# Side-chain swaps in a nanobody against RNA polymerase subunit beta

The target is DNA-directed RNA polymerase subunit beta from Nocardia fluminea, possibly a single domain of it.

Target sequence: MTGRITMRAGLVGAVMMPIELAHRVRTTLDVRGVAPLPIIGHPRATMWTFLVRGDIVPVGDPAEVARLWAARVVVIRDGDIALPSPAPDPLMIRTWISPAISAFRPSGSVVLECARQCLAGQPRR

Starting nanobody: QVKLQESGGGLVQPGGSLRLSCASSVPVSRFRNMGWYRQAPGKQRELVAGIDRGGSTVYADSVKGRFTISRDDAKNTVFLQMNSLTTEDTAVYYCNAILIERGDVDDYWGQGTQVTVSS

Here is the predicted structure of the unmutated complex.
């Protein structure tokens, strides 16, 4: 038995990515006027999840697949998406970074493309 | 809880081969993505190879044709076969797995195993 709140992916999907990339994507999309951005944080995994419209088609280009994989970007097109509970979560499993205050979701294709652009601009270290 | 343990690293001459293993404390079939990354001194960690739950693979350009990733569900292990090694392959190799279950995401890393290619 759980008090877990979930939604089924389909018309709404998700793009998960490490926090460092997620900050750059959020900042870039804000500048471009793509809002609101519902974002779930996963403090233990150090990842953020962008809730998006489920309009992402599978990536056919192997080089692009490899770049997303290398950045640990995960696209969720089916299955469950766990949402933060309104009740206090002492385990800090999930939290709203930017709450979903309406039914609006940004385009998943736009979020994913922004992530690709941010990765292309990252310096080698 | 979930533990990933790499093995199979070591010293090898250029042109040689090594096989890395990543043993998991849970069935590897549960992971959404598993893969190998490497980090040479002074460099960023980079993807070497990945394998998803459905068995689809990805490879870095620098290793295509030389390295093969595989998964053995019965042994709960992911392997990286490395052939035709060069000094540029010298690095610490890390196993990574992403688990997504019931909407939760977890990102696991092994401790790493050193691969040194030296003539």

All structures and binding outcomes here are computed predictions, untested by experiment.

## Ile100→Val/Arg102→Gly

The first mutant changes two residues in the binder's CDR3 (numbering is sequential along each chain). Ile100 only grazes target Met16, Val74 and Ile76. Arg102 hydrogen-bonds through its backbone to target Arg4 and lies against it, bringing two positive charges close.

With these swaps, the binder is predicted to bind about as strongly as before, so the starting design remains the baseline. Val100 rests on target Met16, and Gly102 keeps the hydrogen bond, which needs no side chain. The swaps may each matter little, or they may cancel.

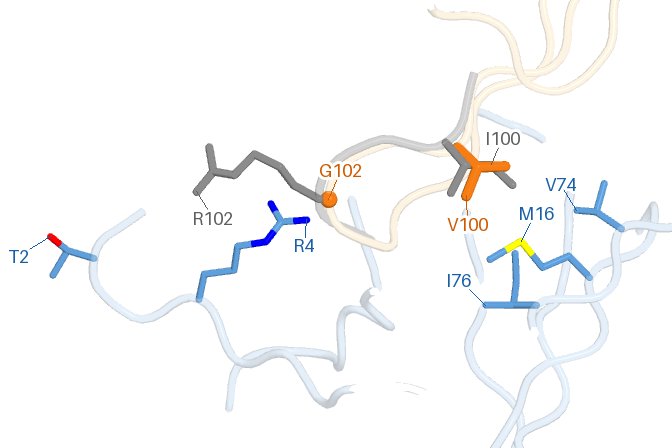
Ile100→Val/Arg102→Gly near target Arg4, Met16, Val74 and Ile76, with old side chains in gray, new ones in orange and target residues in blue. Only one of the repeated predictions is pictured each time, with dashes for its possible hydrogen bonds; only those that persist from model to model count as bonds in the text.

## Arg32→Phe

In CDR1, Arg32 hydrogen-bonds to the backbone of target Val75. According to the model, Arg32→Phe likely diminishes binding, and the baseline stands.

The ring lies on target Val74 but cannot supply the hydrogen bond, and binder Trp109 loses contact with target Arg72. The new nonpolar contact apparently does not cover these losses.

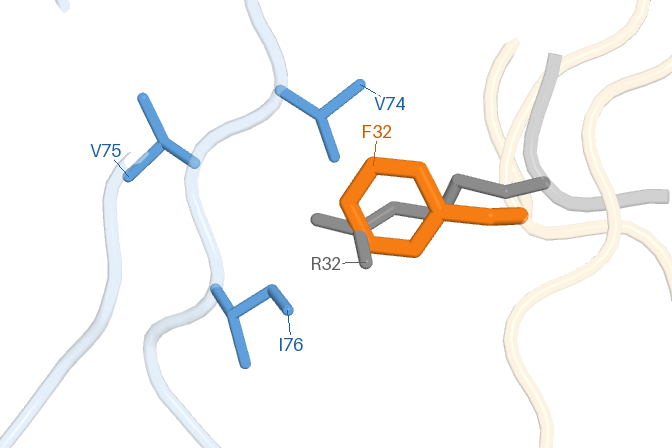
Arg32→Phe beside target Val74, Val75 and Ile76.

## Asp104→Glu

Asp104 in CDR3 forms salt bridges with target Arg4 and Arg94. The predicted effect of lengthening it to glutamate is detrimental, so aspartate stays.

Glu104 keeps both bridges and reaches target Ile93. Other contacts appear too, although binder Trp109 leaves target Arg72. The shorter acid may simply fit the arginines better: added contacts need not make a better interface.

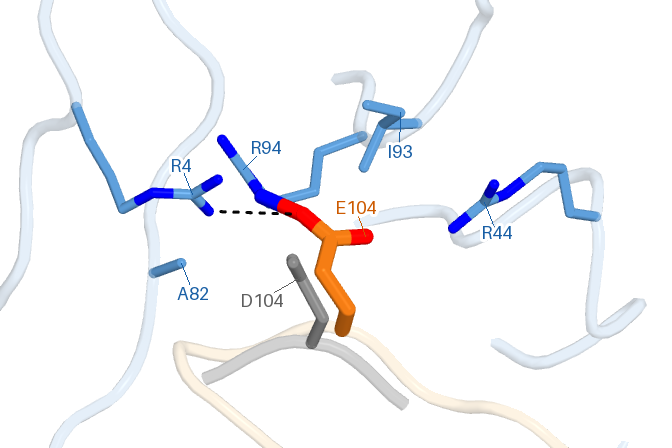
Asp104→Glu with target Arg4, Ile93 and Arg94.

## Arg32→Phe/Asn33→Arg

This mutant replaces Arg32, with its bond to target Val75, along with its CDR1 neighbor Asn33, which rests on target Trp69. In the model, the pair likely favors complex formation, and it becomes the new baseline.

Phe32 again meets target Val74. Arg33 keeps the Trp69 contact and adds a hydrogen bond to the backbone of target Val73. Since Phe32 alone is unfavorable, the gain points to Arg33, whose long chain can plausibly lie along the ring while its tip reaches the backbone.

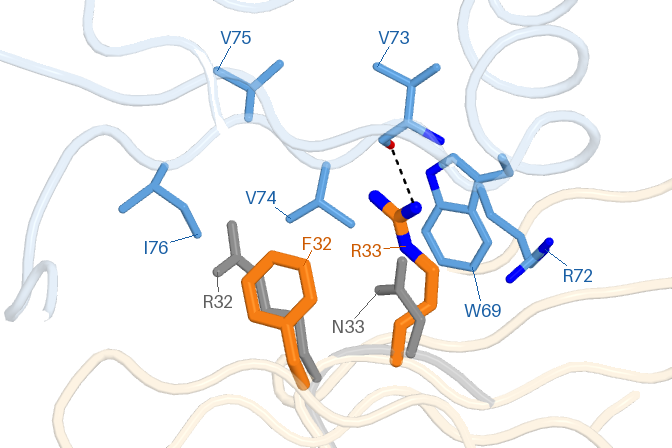
Arg32→Phe/Asn33→Arg with target Trp69, Val73, Val74 and Val75.

## Phe32→Met/Asp52→Met

Binder Phe32 sits on target Val74, and Asp52 in CDR2 sits on target Trp69. The takeaway for turning both into methionine: predicted binding deteriorates sharply, and neither swap is kept.

Each methionine retains its predecessor's partner, so the contacts do not explain the drop. Flexible side chains can be costly to order, but the blame cannot be assigned to either one.

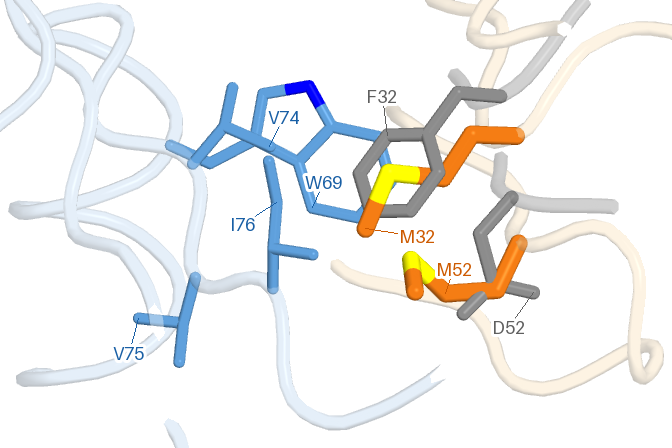
Phe32→Met/Asp52→Met near target Trp69 and Val74.

## Ser56→Asp

Ser56 in CDR2 just brushes target Trp69. Given aspartate here, the binder is expected to bind about as strongly, and the baseline keeps serine.

Asp56 is equally peripheral, although binder Tyr37 picks up a contact with target Arg72. A charge at this edge probably has little to interact with.

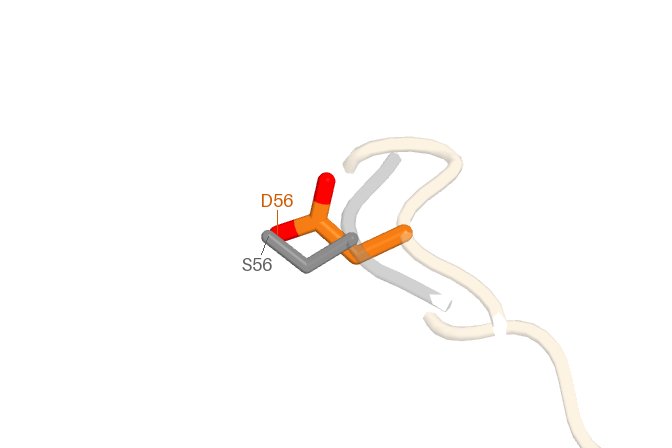
Ser56→Asp, with no target residue near enough to be drawn.

## Arg33→Leu/Asp107→Glu

Binder Arg33 engages target Trp69 and the Val73 backbone, while Asp107 in CDR3 forms a salt bridge with target Arg72. The model suggests that swapping in leucine and glutamate greatly diminishes binding, so both are dropped.

Leu33 touches Trp69 but cannot make the hydrogen bond. Glu107 keeps its bridge, meets target Ala45 and hydrogen-bonds to target Thr46. Meanwhile, framework residues Tyr37, Leu47 and Trp109 lose their packing against target Ala70, Trp69 and Arg72, respectively. Either swap could be loosening that surface.

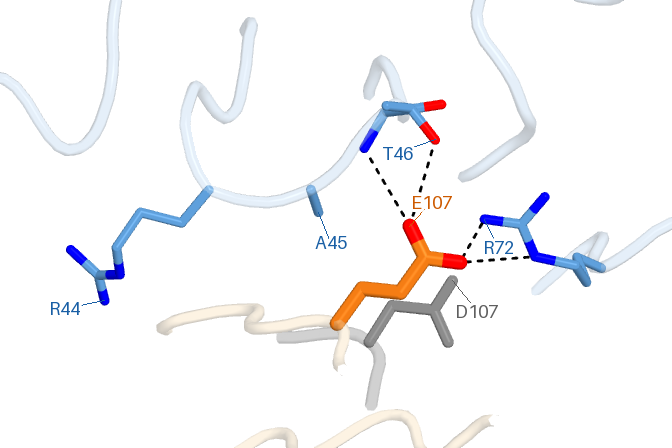
Asp107→Glu with target Ala45, Thr46 and Arg72.

## Asp107→Asn

This swap neutralizes binder Asp107, the salt-bridge partner of target Arg72, while preserving its size. Its computed effect on binding is detrimental, and the baseline is unchanged.

Asn107 loses the bridge and instead contacts target Ala45, hydrogen-bonding to its backbone. The charge pair seems to be worth more than this neutral bond.

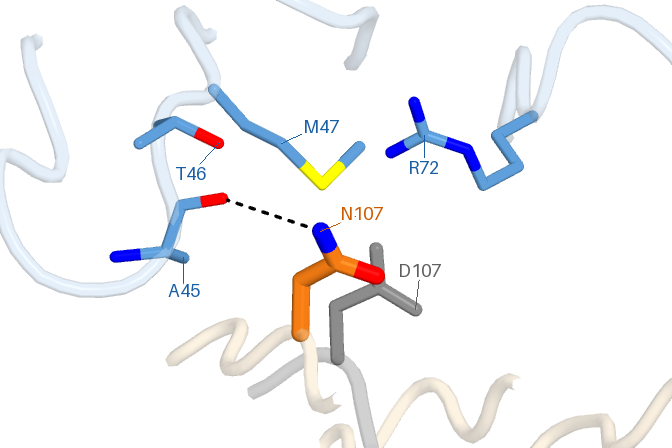
Asp107→Asn near target Ala45 and Arg72.

## Arg33→Thr

Here binder Arg33, which spans target Trp69 and the Val73 backbone, becomes threonine. As modelled, the swap likely disfavors complex formation, so arginine stays.

Thr33 still touches Trp69, but the backbone bond is gone. Threonine can donate a hydrogen bond, so what it probably lacks is reach.

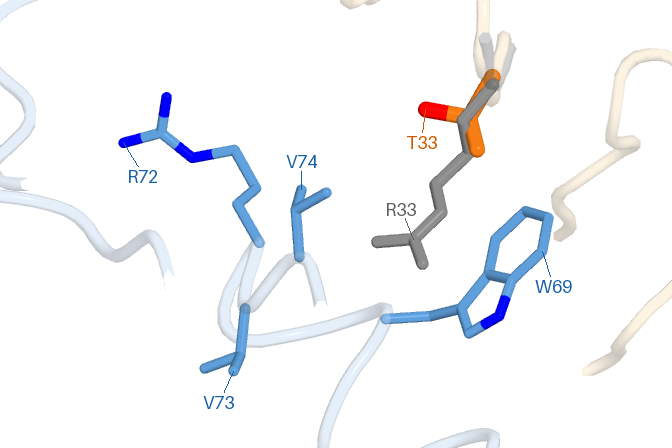
Arg33→Thr beside target Trp69 and Val73.

## Ile100→Val

Binder Ile100, in glancing contact with target Met16, Val74 and Ile76, is now shortened with no accompanying swap. The takeaway: predicted binding improves, and Val100 joins Phe32 and Arg33 in the baseline.

Valine itself only skims Val74 and Ile76. The new packing comes from binder Ile98, Asp104 and Val105, against target Val74, Arg94 and Met47, respectively, suggesting that a smaller residue lets CDR3 settle closer. In the first mutant, Gly102 or the different CDR1 may have masked this benefit.

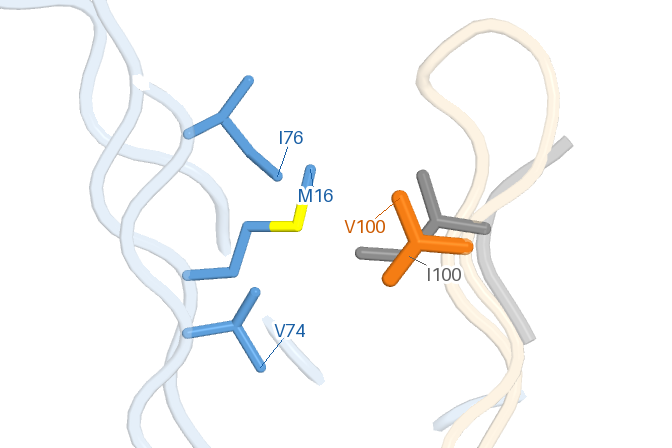
Ile100→Val with target Met16, Val74 and Ile76.

## Ile51→Tyr

Ile51 in CDR2 has only marginal contact with target Trp69. With tyrosine in its place, the binder is predicted to bind far less strongly, and the swap is discarded.

Tyr51 hardly reaches Trp69 either, and binder Ile98 loses contact with target Arg72. That seems too little to explain the drop. This position usually faces a nanobody's core, so a bulky ring may distort the binding surface from within.

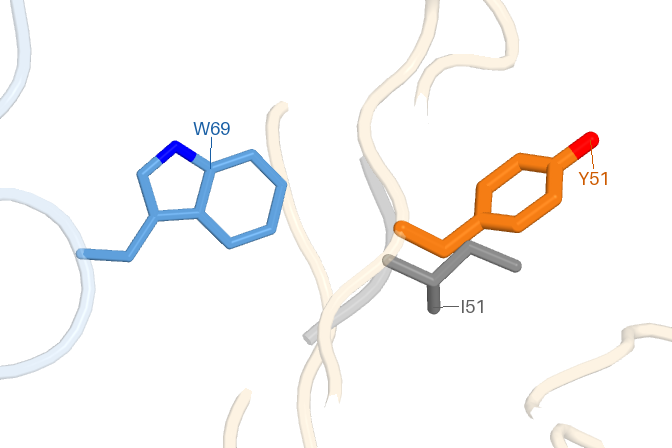
Ile51→Tyr and target Trp69.

## Arg33→Ile/Arg102→Leu

Two binder arginines become hydrophobic: Arg33, which contacts target Trp69 and Val73, and Arg102, which contacts target Arg4. By the model's account, this likely weakens binding severely, and the baseline holds.

No reliable bound arrangement emerges, so new contacts cannot be read. The result fits the other losses of Arg33, but Leu102 may contribute.

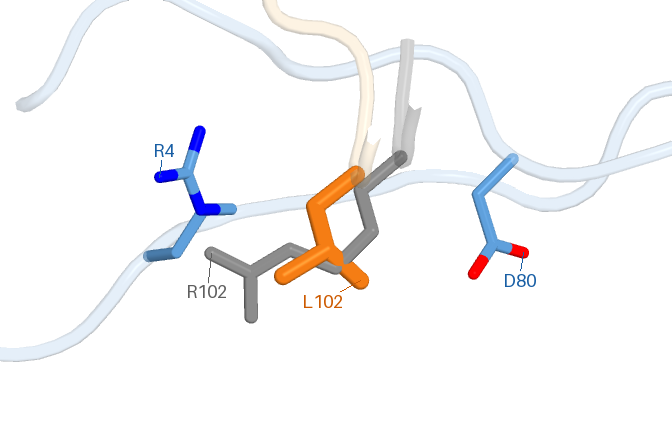
Arg102→Leu with target Arg4 and Asp80.

## Ile98→Thr

Ile98 in CDR3 lies against target Arg72 and Val74. The predicted effect of threonine here is strongly detrimental, so isoleucine is retained.

Thr98 makes no consistent target contact, and binder Asp104, Val105 and Asp107 lose packing against target Arg94, His42 and Arg72, respectively. Isoleucine's nonpolar bulk probably braces the loop in a way that a smaller, polar residue cannot.

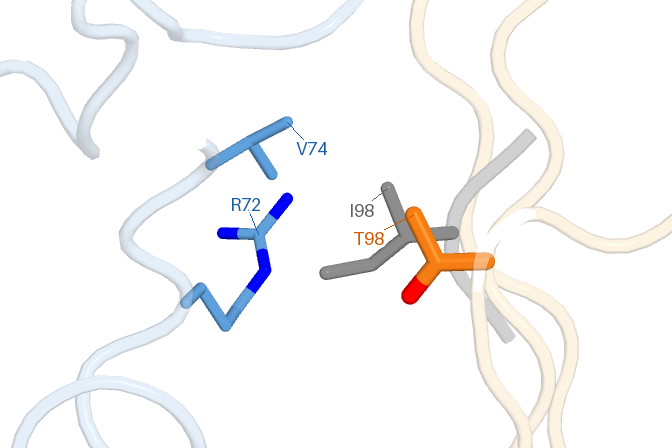
Ile98→Thr beside target Arg72 and Val74.

## Phe32→Asn/Val105→Thr

Binder Phe32 covers target Val74, while Val105 in CDR3 nestles against target Met16, His42 and Met47. Swapping them for asparagine and threonine is expected to strongly disfavor complex formation, and neither carries forward.

The model cannot place this mutant on the target with confidence. Burying polar groups on largely nonpolar patches may cost too much lost hydration, though the two swaps cannot be judged separately.

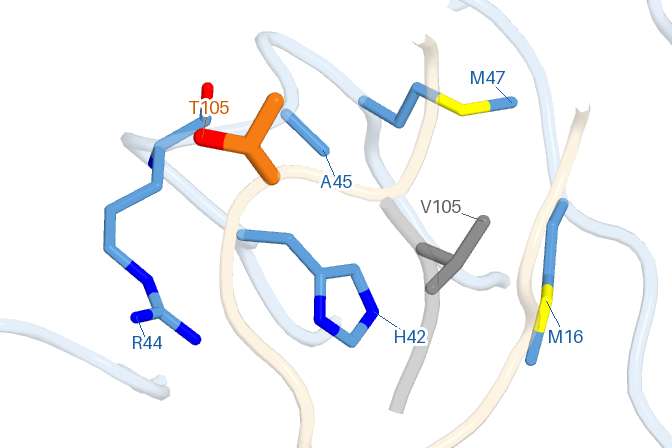
Val105→Thr, laid onto the baseline's pose, near target Met16, His42 and Met47.

## Arg33→Glu

This swap reverses the charge of binder Arg33, the partner of target Trp69 and the Val73 backbone. The takeaway: computed binding deteriorates steeply, and arginine remains.

The mutant's position on the target is uncertain. Charged glutamate cannot donate a hydrogen bond to a backbone carbonyl and may be repelled by it, which could explain why it fares worse than threonine does.

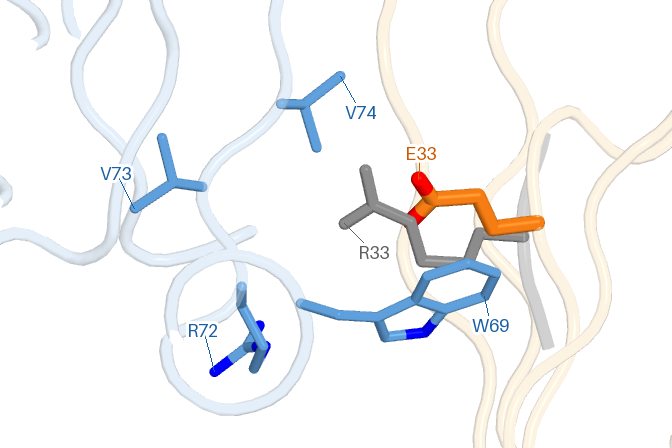
Arg33→Glu with target Trp69, Arg72 and Val73.

## Val105→Pro

Binder Val105 occupies the patch formed by target Met16, His42 and Met47. With proline there, the binder is predicted to bind more strongly, and this mutant becomes the baseline.

Pro105 keeps the same partners, and binder Val100 now rests on Met16. Proline's ring may hold the loop in its bound shape while preserving a nonpolar contact.

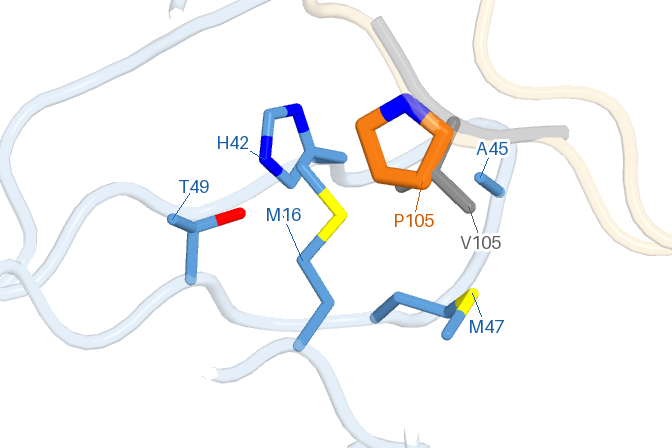
Val105→Pro against target Met16, His42 and Met47.

## The resulting design

The best design overall carries Arg32→Phe/Asn33→Arg/Ile100→Val/Val105→Pro. Its predicted binding is far better than that of the starting nanobody, and its interface is modelled with confidence.

Final sequence: QVKLQESGGGLVQPGGSLRLSCASSVPVSRFFRMGWYRQAPGKQRELVAGIDRGGSTVYADSVKGRFTISRDDAKNTVFLQMNSLTTEDTAVYYCNAILVERGDPDDYWGQGTQVTVSS

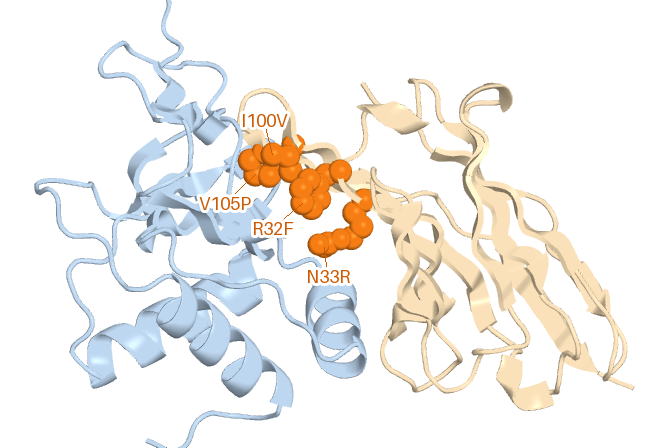
The whole final complex, with the target in pale blue, the binder in pale orange and side chains that differ from the start as orange spheres.

## What this target wants from a binder

The predictions favor arginine at binder position 33, long enough to lie on target Trp69 and hydrogen-bond to the Val73 backbone. Phenylalanine at 32 works alongside it, covering target Val74 and Ile76, but is unfavorable alone. Binder Tyr37, Leu47, Asp52 and Val58 also meet the target helix around Trp69, though none is tested singly.

In CDR3, they favor nonpolar residues of particular sizes: isoleucine at 98 against target Arg72 and Val74, the smaller valine at 100 against Met16, and proline at 105 against Met16, His42 and Met47. They also favor aspartates at 104 and 107, the first pairing with target Arg4 and Arg94, the second with target Arg72.

The predictions argue against replacing binder Arg33, making position 98 small and polar, lengthening Asp104, neutralizing Asp107 or putting a bulky ring at 51. Paired methionines at 32 and 52 and paired polar residues at 32 and 105 also fare poorly.